Mutants of a minibinder against a DUF4926 protein

The target was a DUF4926 domain-containing protein from Bacillota, possibly a single domain of it: MKPFQKVRLLTDKYIDEGIKIGDIGVILEDYDGENFEVEFSDNNGITIALFAIPGKELELVDDK

The starting design was a 90-residue minibinder: MSWYDKKLRLVSRREGVSERALRSAIERIVAAARSGSPSLEREVRDLVSLARREASDPKDVYRFAYIALARMLRDFPDEVRTIKQILFNQ

Structure prediction before any mutation:
Amino acid sequence: MKPFQKVRLLTDKYIDEGIKIGDIGVILEDYDGENFEVEFSDNNGITIALFAIPGKELELVDDK
Amino acid sequence: MSWYDKKLRLVSRREGVSERALRSAIERIVAAARSGSPSLEREVRDLVSLARREASDPKDVYRFAYIALARMLRDFPDEVRTIKQILFNQ
């Protein structure tokens, strides 16, 4: 996983943060190869969530 | 030492950007955003110019700055979106 790649959230443990399983985010930082800063935004580009998420809870998405 | 202070110092050393200049640029953006200043975009572009002039990899500076600014400006979502648009469309 690298900065600016799109990822899909694989867990529902962040519901209180406004994001759910299947939501698409963008990686902004690789902290240690295991934890990544990920941003999730609404359709208007407004940030919903931005925090560190374990890579095991993320799945890379093809950017077509 | 806070995450911000530690990361700013690390990015400054890794990229070769003045720590004082980077911190000042970020603080000016925060002040402009919180005050609703028409200077917000200029202050963001000043940070872009600093990074382009001094950093080995300006995109590393933009990513750090955006994460820091988004955390500091949680109550200013429109301003954060403006900052994001300028920083990531370089």

All structures and binding effects here were computed, not measured. The binder sat mainly on its fourth and fifth helices. From helix 4, R63, Y66 and I67 gathered around the target's strand residue L28, while R71 paired with target E37. From helix 5, P77 and R81 met a target loop at I46, K84 paired with target E39, and F88 covered target F4 and L28. K7 reached from helix 1 to target E29.

The first mutant combined P to F at position 77 with R to Y at position 81. Both original residues touched target I46, and R81 also contacted target G45 and the N44 backbone. Predicted affinity fell sharply. No reliable complex emerged, so neither mutation could be singled out.

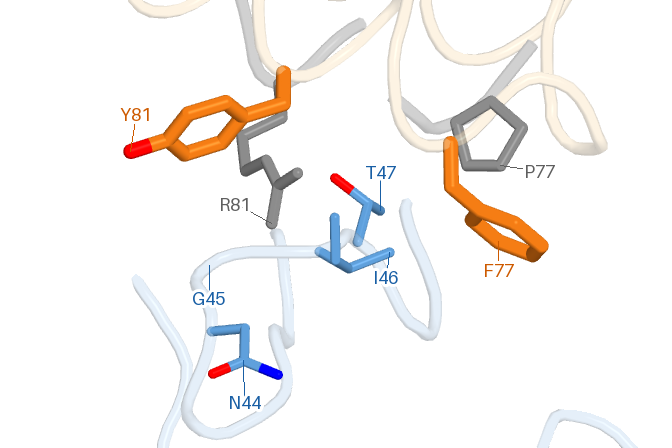
P to F at position 77 and R to Y at position 81 near target N44, G45 and I46, with old side chains gray, new ones orange and target residues blue. Throughout, dashed lines are the polar contacts of just the one model drawn; the description keeps to bonds found in a majority of the models.

I to V at position 67 shortened a side chain lying against target L28 and E37. The mutant came out far behind in the prediction. Its placement was uncertain, though losing a methyl group may have loosened central packing.

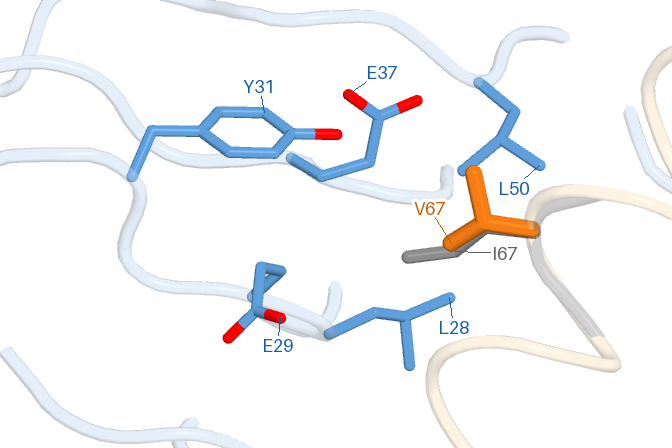
I to V at position 67, overlaid on the earlier pose, near target L28 and E37.

K to R at position 7 replaced the lysine that formed a salt bridge with target E29. Predicted affinity rose greatly, and this became the running best. Arginine kept the bridge and lay against target E29 and Y31, while binder W3 also met Y31. Its broad, flat guanidinium group probably supplied packing as well as charge.

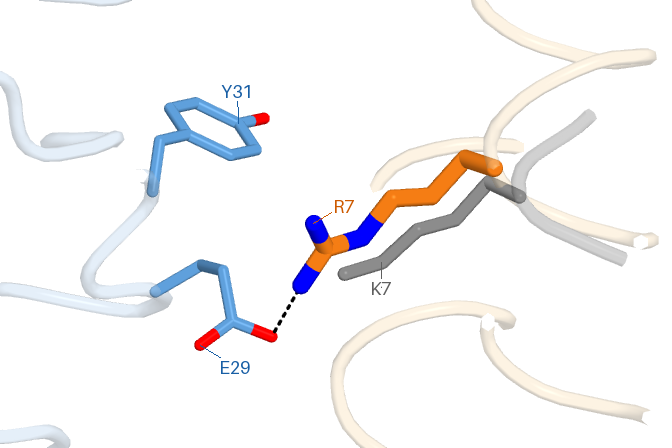
K to R at position 7 beside target E29 and Y31.

With R7 in place, I to V at position 67 again trimmed the residue touching target L28 and E37. This was predicted to weaken binding. Valine still reached both, so the contacts did not explain the loss, but isoleucine may have filled the space better.

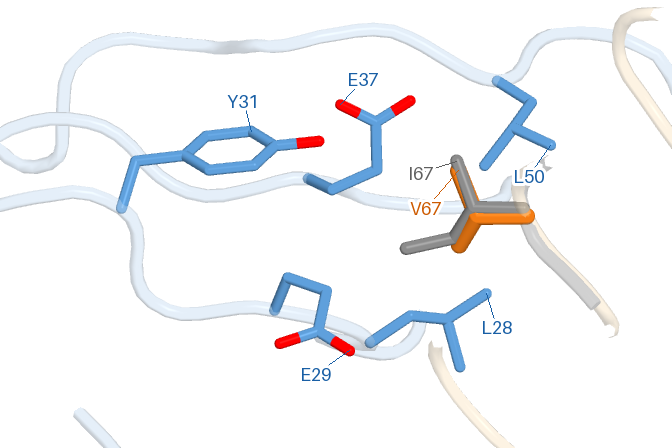
I to V at position 67 among target L28, E37 and L50.

D to E at position 60 came with F to Y at position 88. D60 had sat near the like-charged target E29, and F88 against target F4 and L28. The pair was expected to hurt considerably. E60 made no lasting contact, Y88 only grazed its partners, and binder R81 and K84 lost target G45, although binder Y66 and R74 gained target L50. The added hydroxyl may have suited the nonpolar patch poorly, but its effect was not isolated.

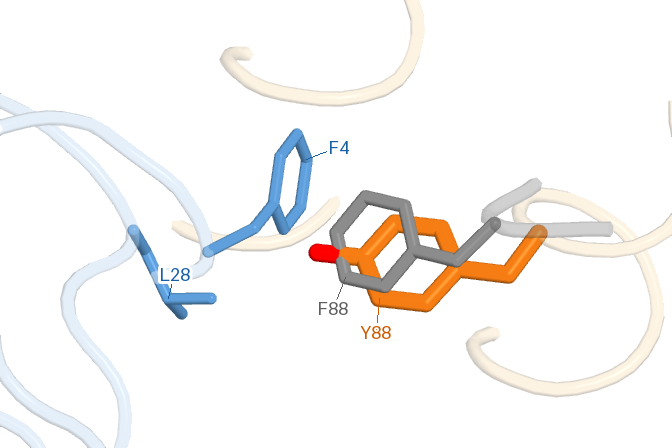
F to Y at position 88 beside target F4 and L28.

R to E at position 7 reversed the charge of the residue touching target E29 and Y31. Predicted affinity dropped steeply. The packing and salt bridge vanished, leaving glutamate near target E29, where repulsion was likely.

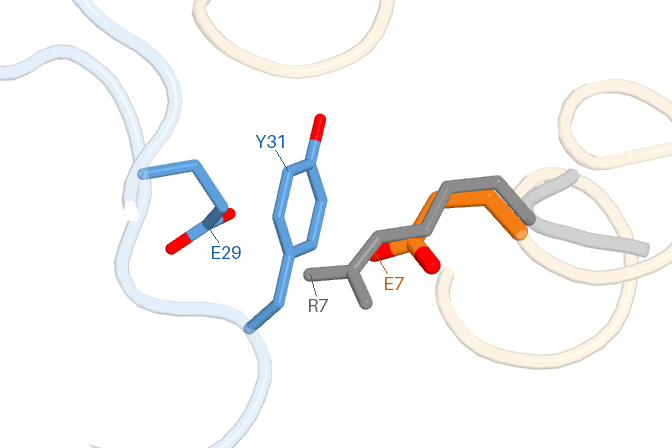
R to E at position 7 near target E29 and Y31.

Y to H at position 66 was paired with R to Y at position 81. Y66 had touched target L28 and hydrogen-bonded to target E39, while R81 lay along the target loop. This mutant fell far behind the running best in the prediction. H66 kept those contacts and added target L50, but Y81 lost the bond to target N44, and binder F88 left target L28. Either mutation could have been responsible.

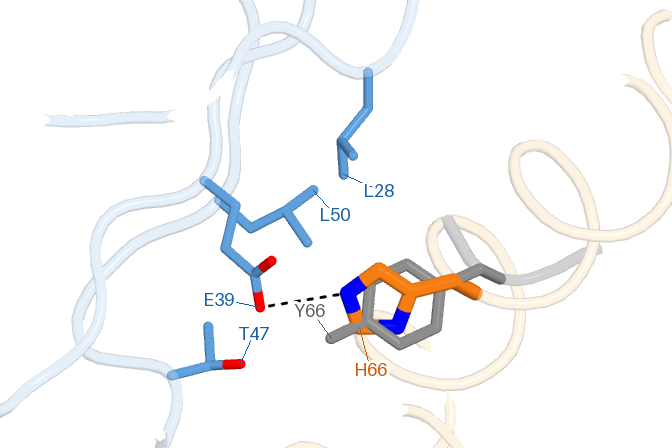
Y to H at position 66 among target L28, E39 and L50.

A to L at position 70 enlarged a helix 4 residue that only brushed target L50. It was predicted to weaken binding severely. No dependable arrangement was found, perhaps because leucine needed more room than the interface offered.

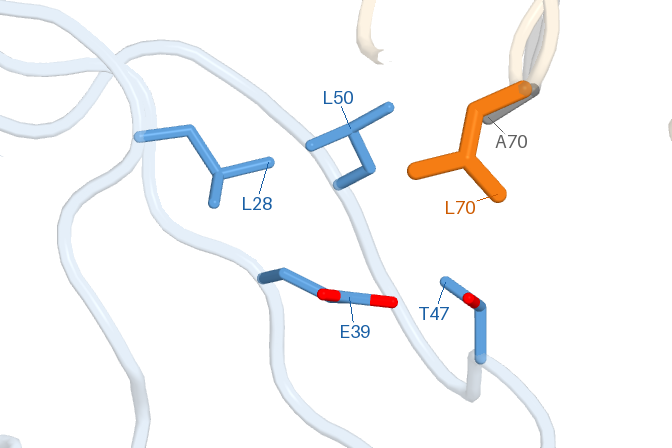
A to L at position 70 near target E39 and L50.

R to E at position 71 changed the salt-bridge partner of target E37. A large fall in predicted affinity followed. The binder could not be placed with confidence, plausibly because an attraction had become a repulsion.

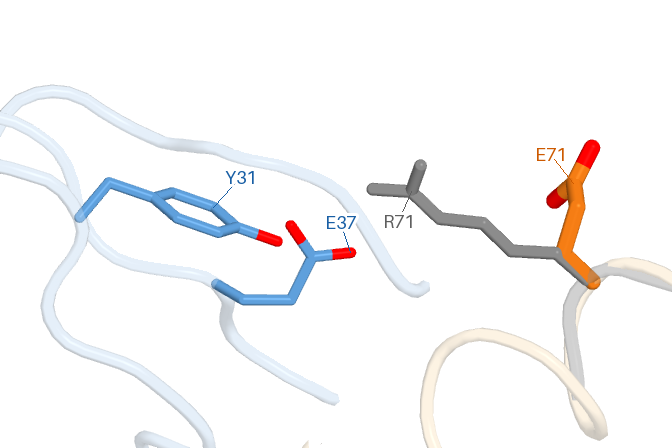
R to E at position 71, overlaid on the earlier pose, near target Y31 and E37.

Next came R to H at position 7 with Y to N at position 66. R7 had contacted target E29 and Y31, and Y66 target L28 and E39. Together they were expected to hurt badly. The modelled complex was unreliable. Histidine is mostly uncharged and asparagine lacks a ring, so either could have contributed.

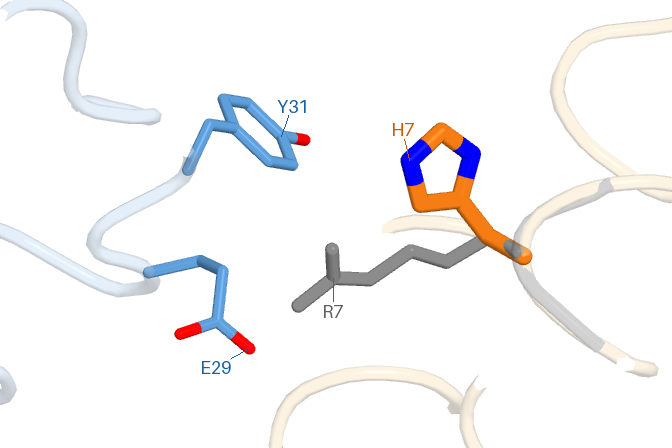
R to H at position 7, overlaid on the earlier pose, near target E29 and Y31.

F to I at position 88 removed the ring resting on target F4 and L28. In the prediction, the mutant trailed by a wide margin. Isoleucine only skimmed target F4, suggesting that a nonpolar side chain also needed phenylalanine's reach or shape.

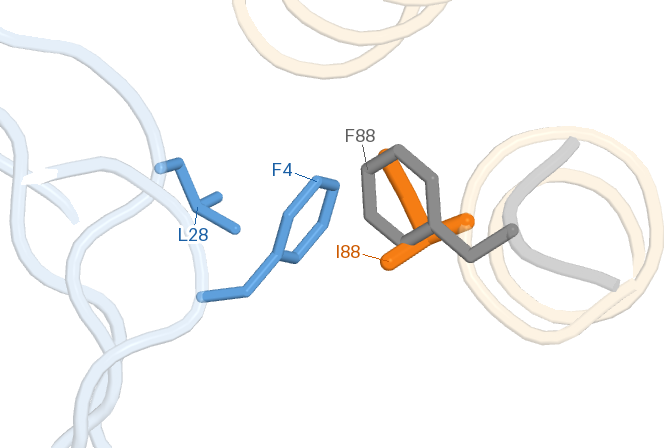
F to I at position 88 beside target F4 and L28.

I to A at position 67 and F to Y at position 88 altered neighbours of target L28 that also touched target E37 and F4, respectively. Predicted affinity fell heavily. No trustworthy pose remained. Thinner packing at position 67 would fit the valine results, though the two effects could not be separated.

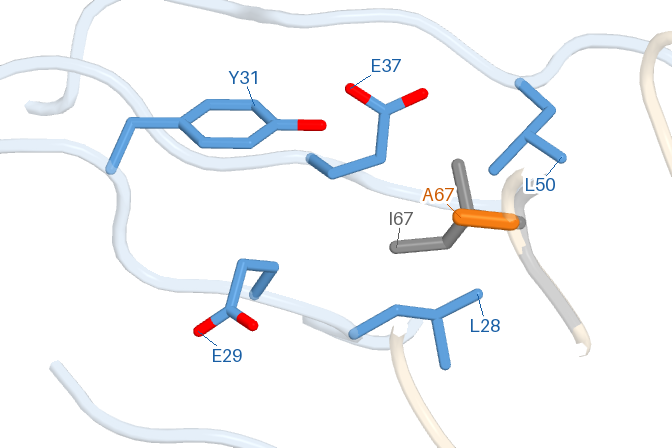
I to A at position 67, overlaid on the earlier pose, near target L28 and E37.

K to E at position 6 and K to M at position 59 replaced lysines in helices 1 and 4, neither in steady contact with the target. The pair came out ahead in the prediction, and both joined the running best. E6 made no stable contact, while M59 settled against target F4 and binder F88 lost target L28. Nonpolar packing by methionine was a plausible reason, but E6 may also have contributed.

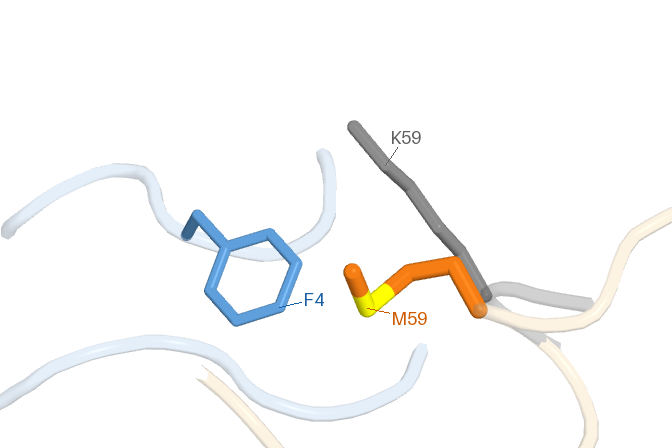
K to M at position 59 beside target F4.

R to K at position 7 restored lysine where arginine had lain against target E29 and Y31. This was predicted to weaken binding greatly. The salt bridge survived without the packing, again suggesting that charge was only part of arginine's contribution.

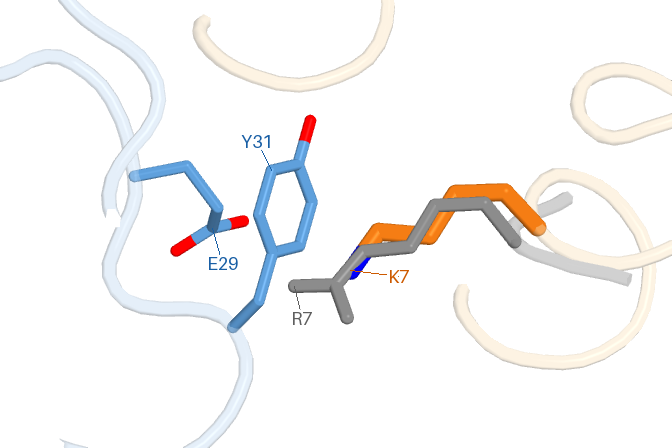
R to K at position 7 near target E29 and Y31.

R to Q at position 63 accompanied R to Y at position 81. R63 had touched target P3 and F4, hydrogen-bonded to the target's L28 backbone and paired with target E29; R81 had contacted target N44 through I46. The combination came out far behind in the prediction. With no credible pose, the loss could not be traced to either mutation.

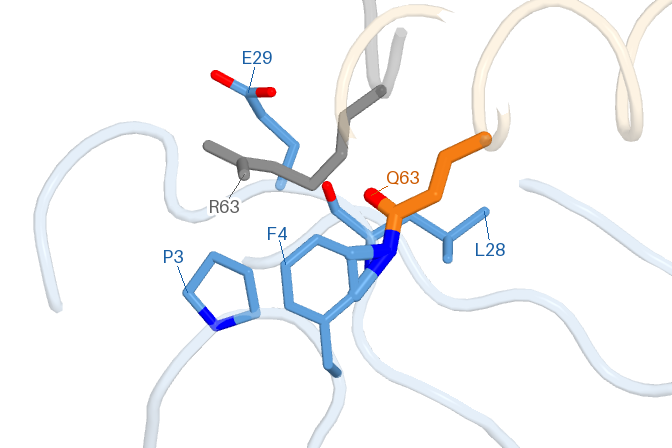
R to Q at position 63 among target P3, F4, L28 and E29.

D to Y at position 78 replaced a helix 5 residue that scarcely reached target I46. It was predicted to strengthen binding and was carried into the running best. The tyrosine rested against I46, probably offering that nonpolar side chain a better surface than a short acid could.

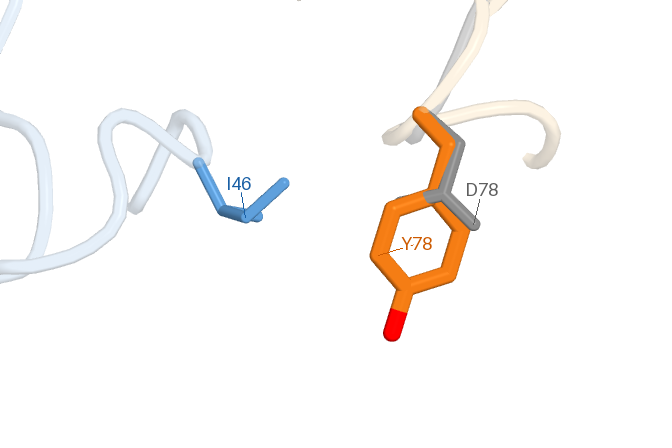
D to Y at position 78 beside target I46.

R to E at position 63 reversed the charge of a residue contacting target P3, F4, L28 and E29. Predicted affinity fell sharply. Glutamate still touched target P3 and F4 but lost the backbone bond and salt bridge, and binder R7 no longer packed against target E29. Repulsion from E29 probably added to the cost.

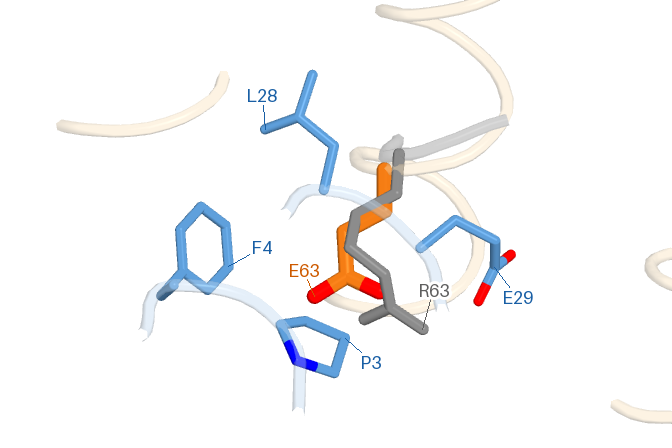
R to E at position 63 among target P3, F4, L28 and E29.

R to V at position 81 shortened the residue that bonded to the target's N44 backbone and touched its G45 and I46. Predicted affinity was about unchanged, and the running best kept R81. Valine touched only target I46, and binder K84 lost its bond to target S41. Binder W3 gained a hydrogen bond to target Y31 and binder F88 regained target L28, which may have compensated.

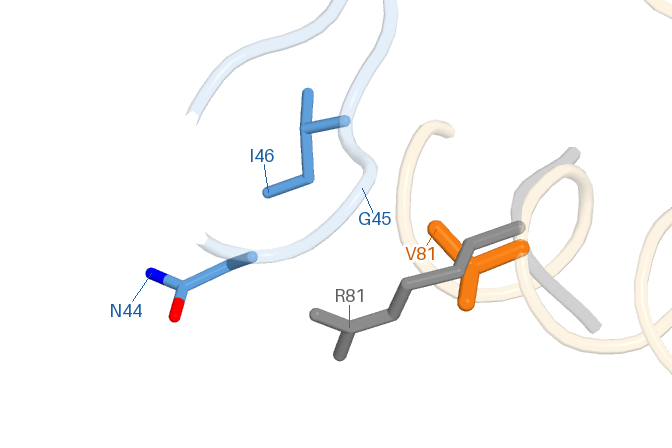
R to V at position 81 beside target N44, G45 and I46.

The best design overall carried E6, R7, M59 and Y78, and came out far ahead of the start in the prediction, with a confidently modelled interface: MSWYDERLRLVSRREGVSERALRSAIERIVAAARSGSPSLEREVRDLVSLARREASDPMDVYRFAYIALARMLRDFPYEVRTIKQILFNQ

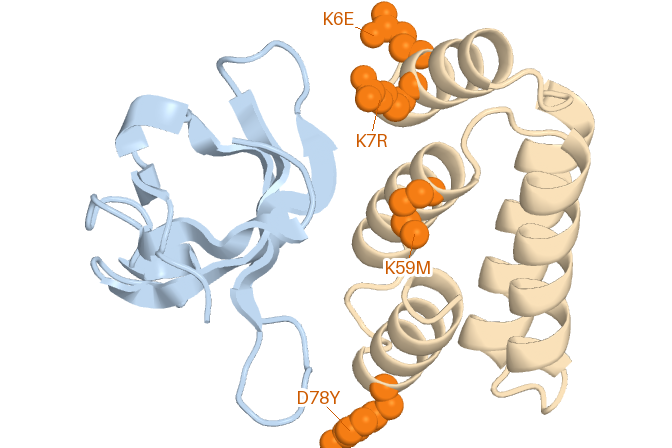
The final complex, with the target pale blue, the binder pale orange and side chains that differ from the start as orange spheres.

The predictions favored positive side chains facing the target's acids: arginine at binder positions 7 and 63 for target E29, and at 71 for target E37. Glutamate at any of these was strongly disfavored, and even lysine fell far short at 7, where arginine also covered target Y31. Binder Y66 and K84 engaged target E39, though Y66 was never changed alone and K84 was never changed.

Around target F4 and L28, the predictions favored closely fitted nonpolar residues: isoleucine at 67, phenylalanine at 88, and methionine at 59, which was tested only together with E6. Target I46 was better served by tyrosine than aspartate at 78, while position 81 tolerated valine. Changes to avoid were a smaller residue at 67, leucine's bulk at 70 and loss of the ring at 88.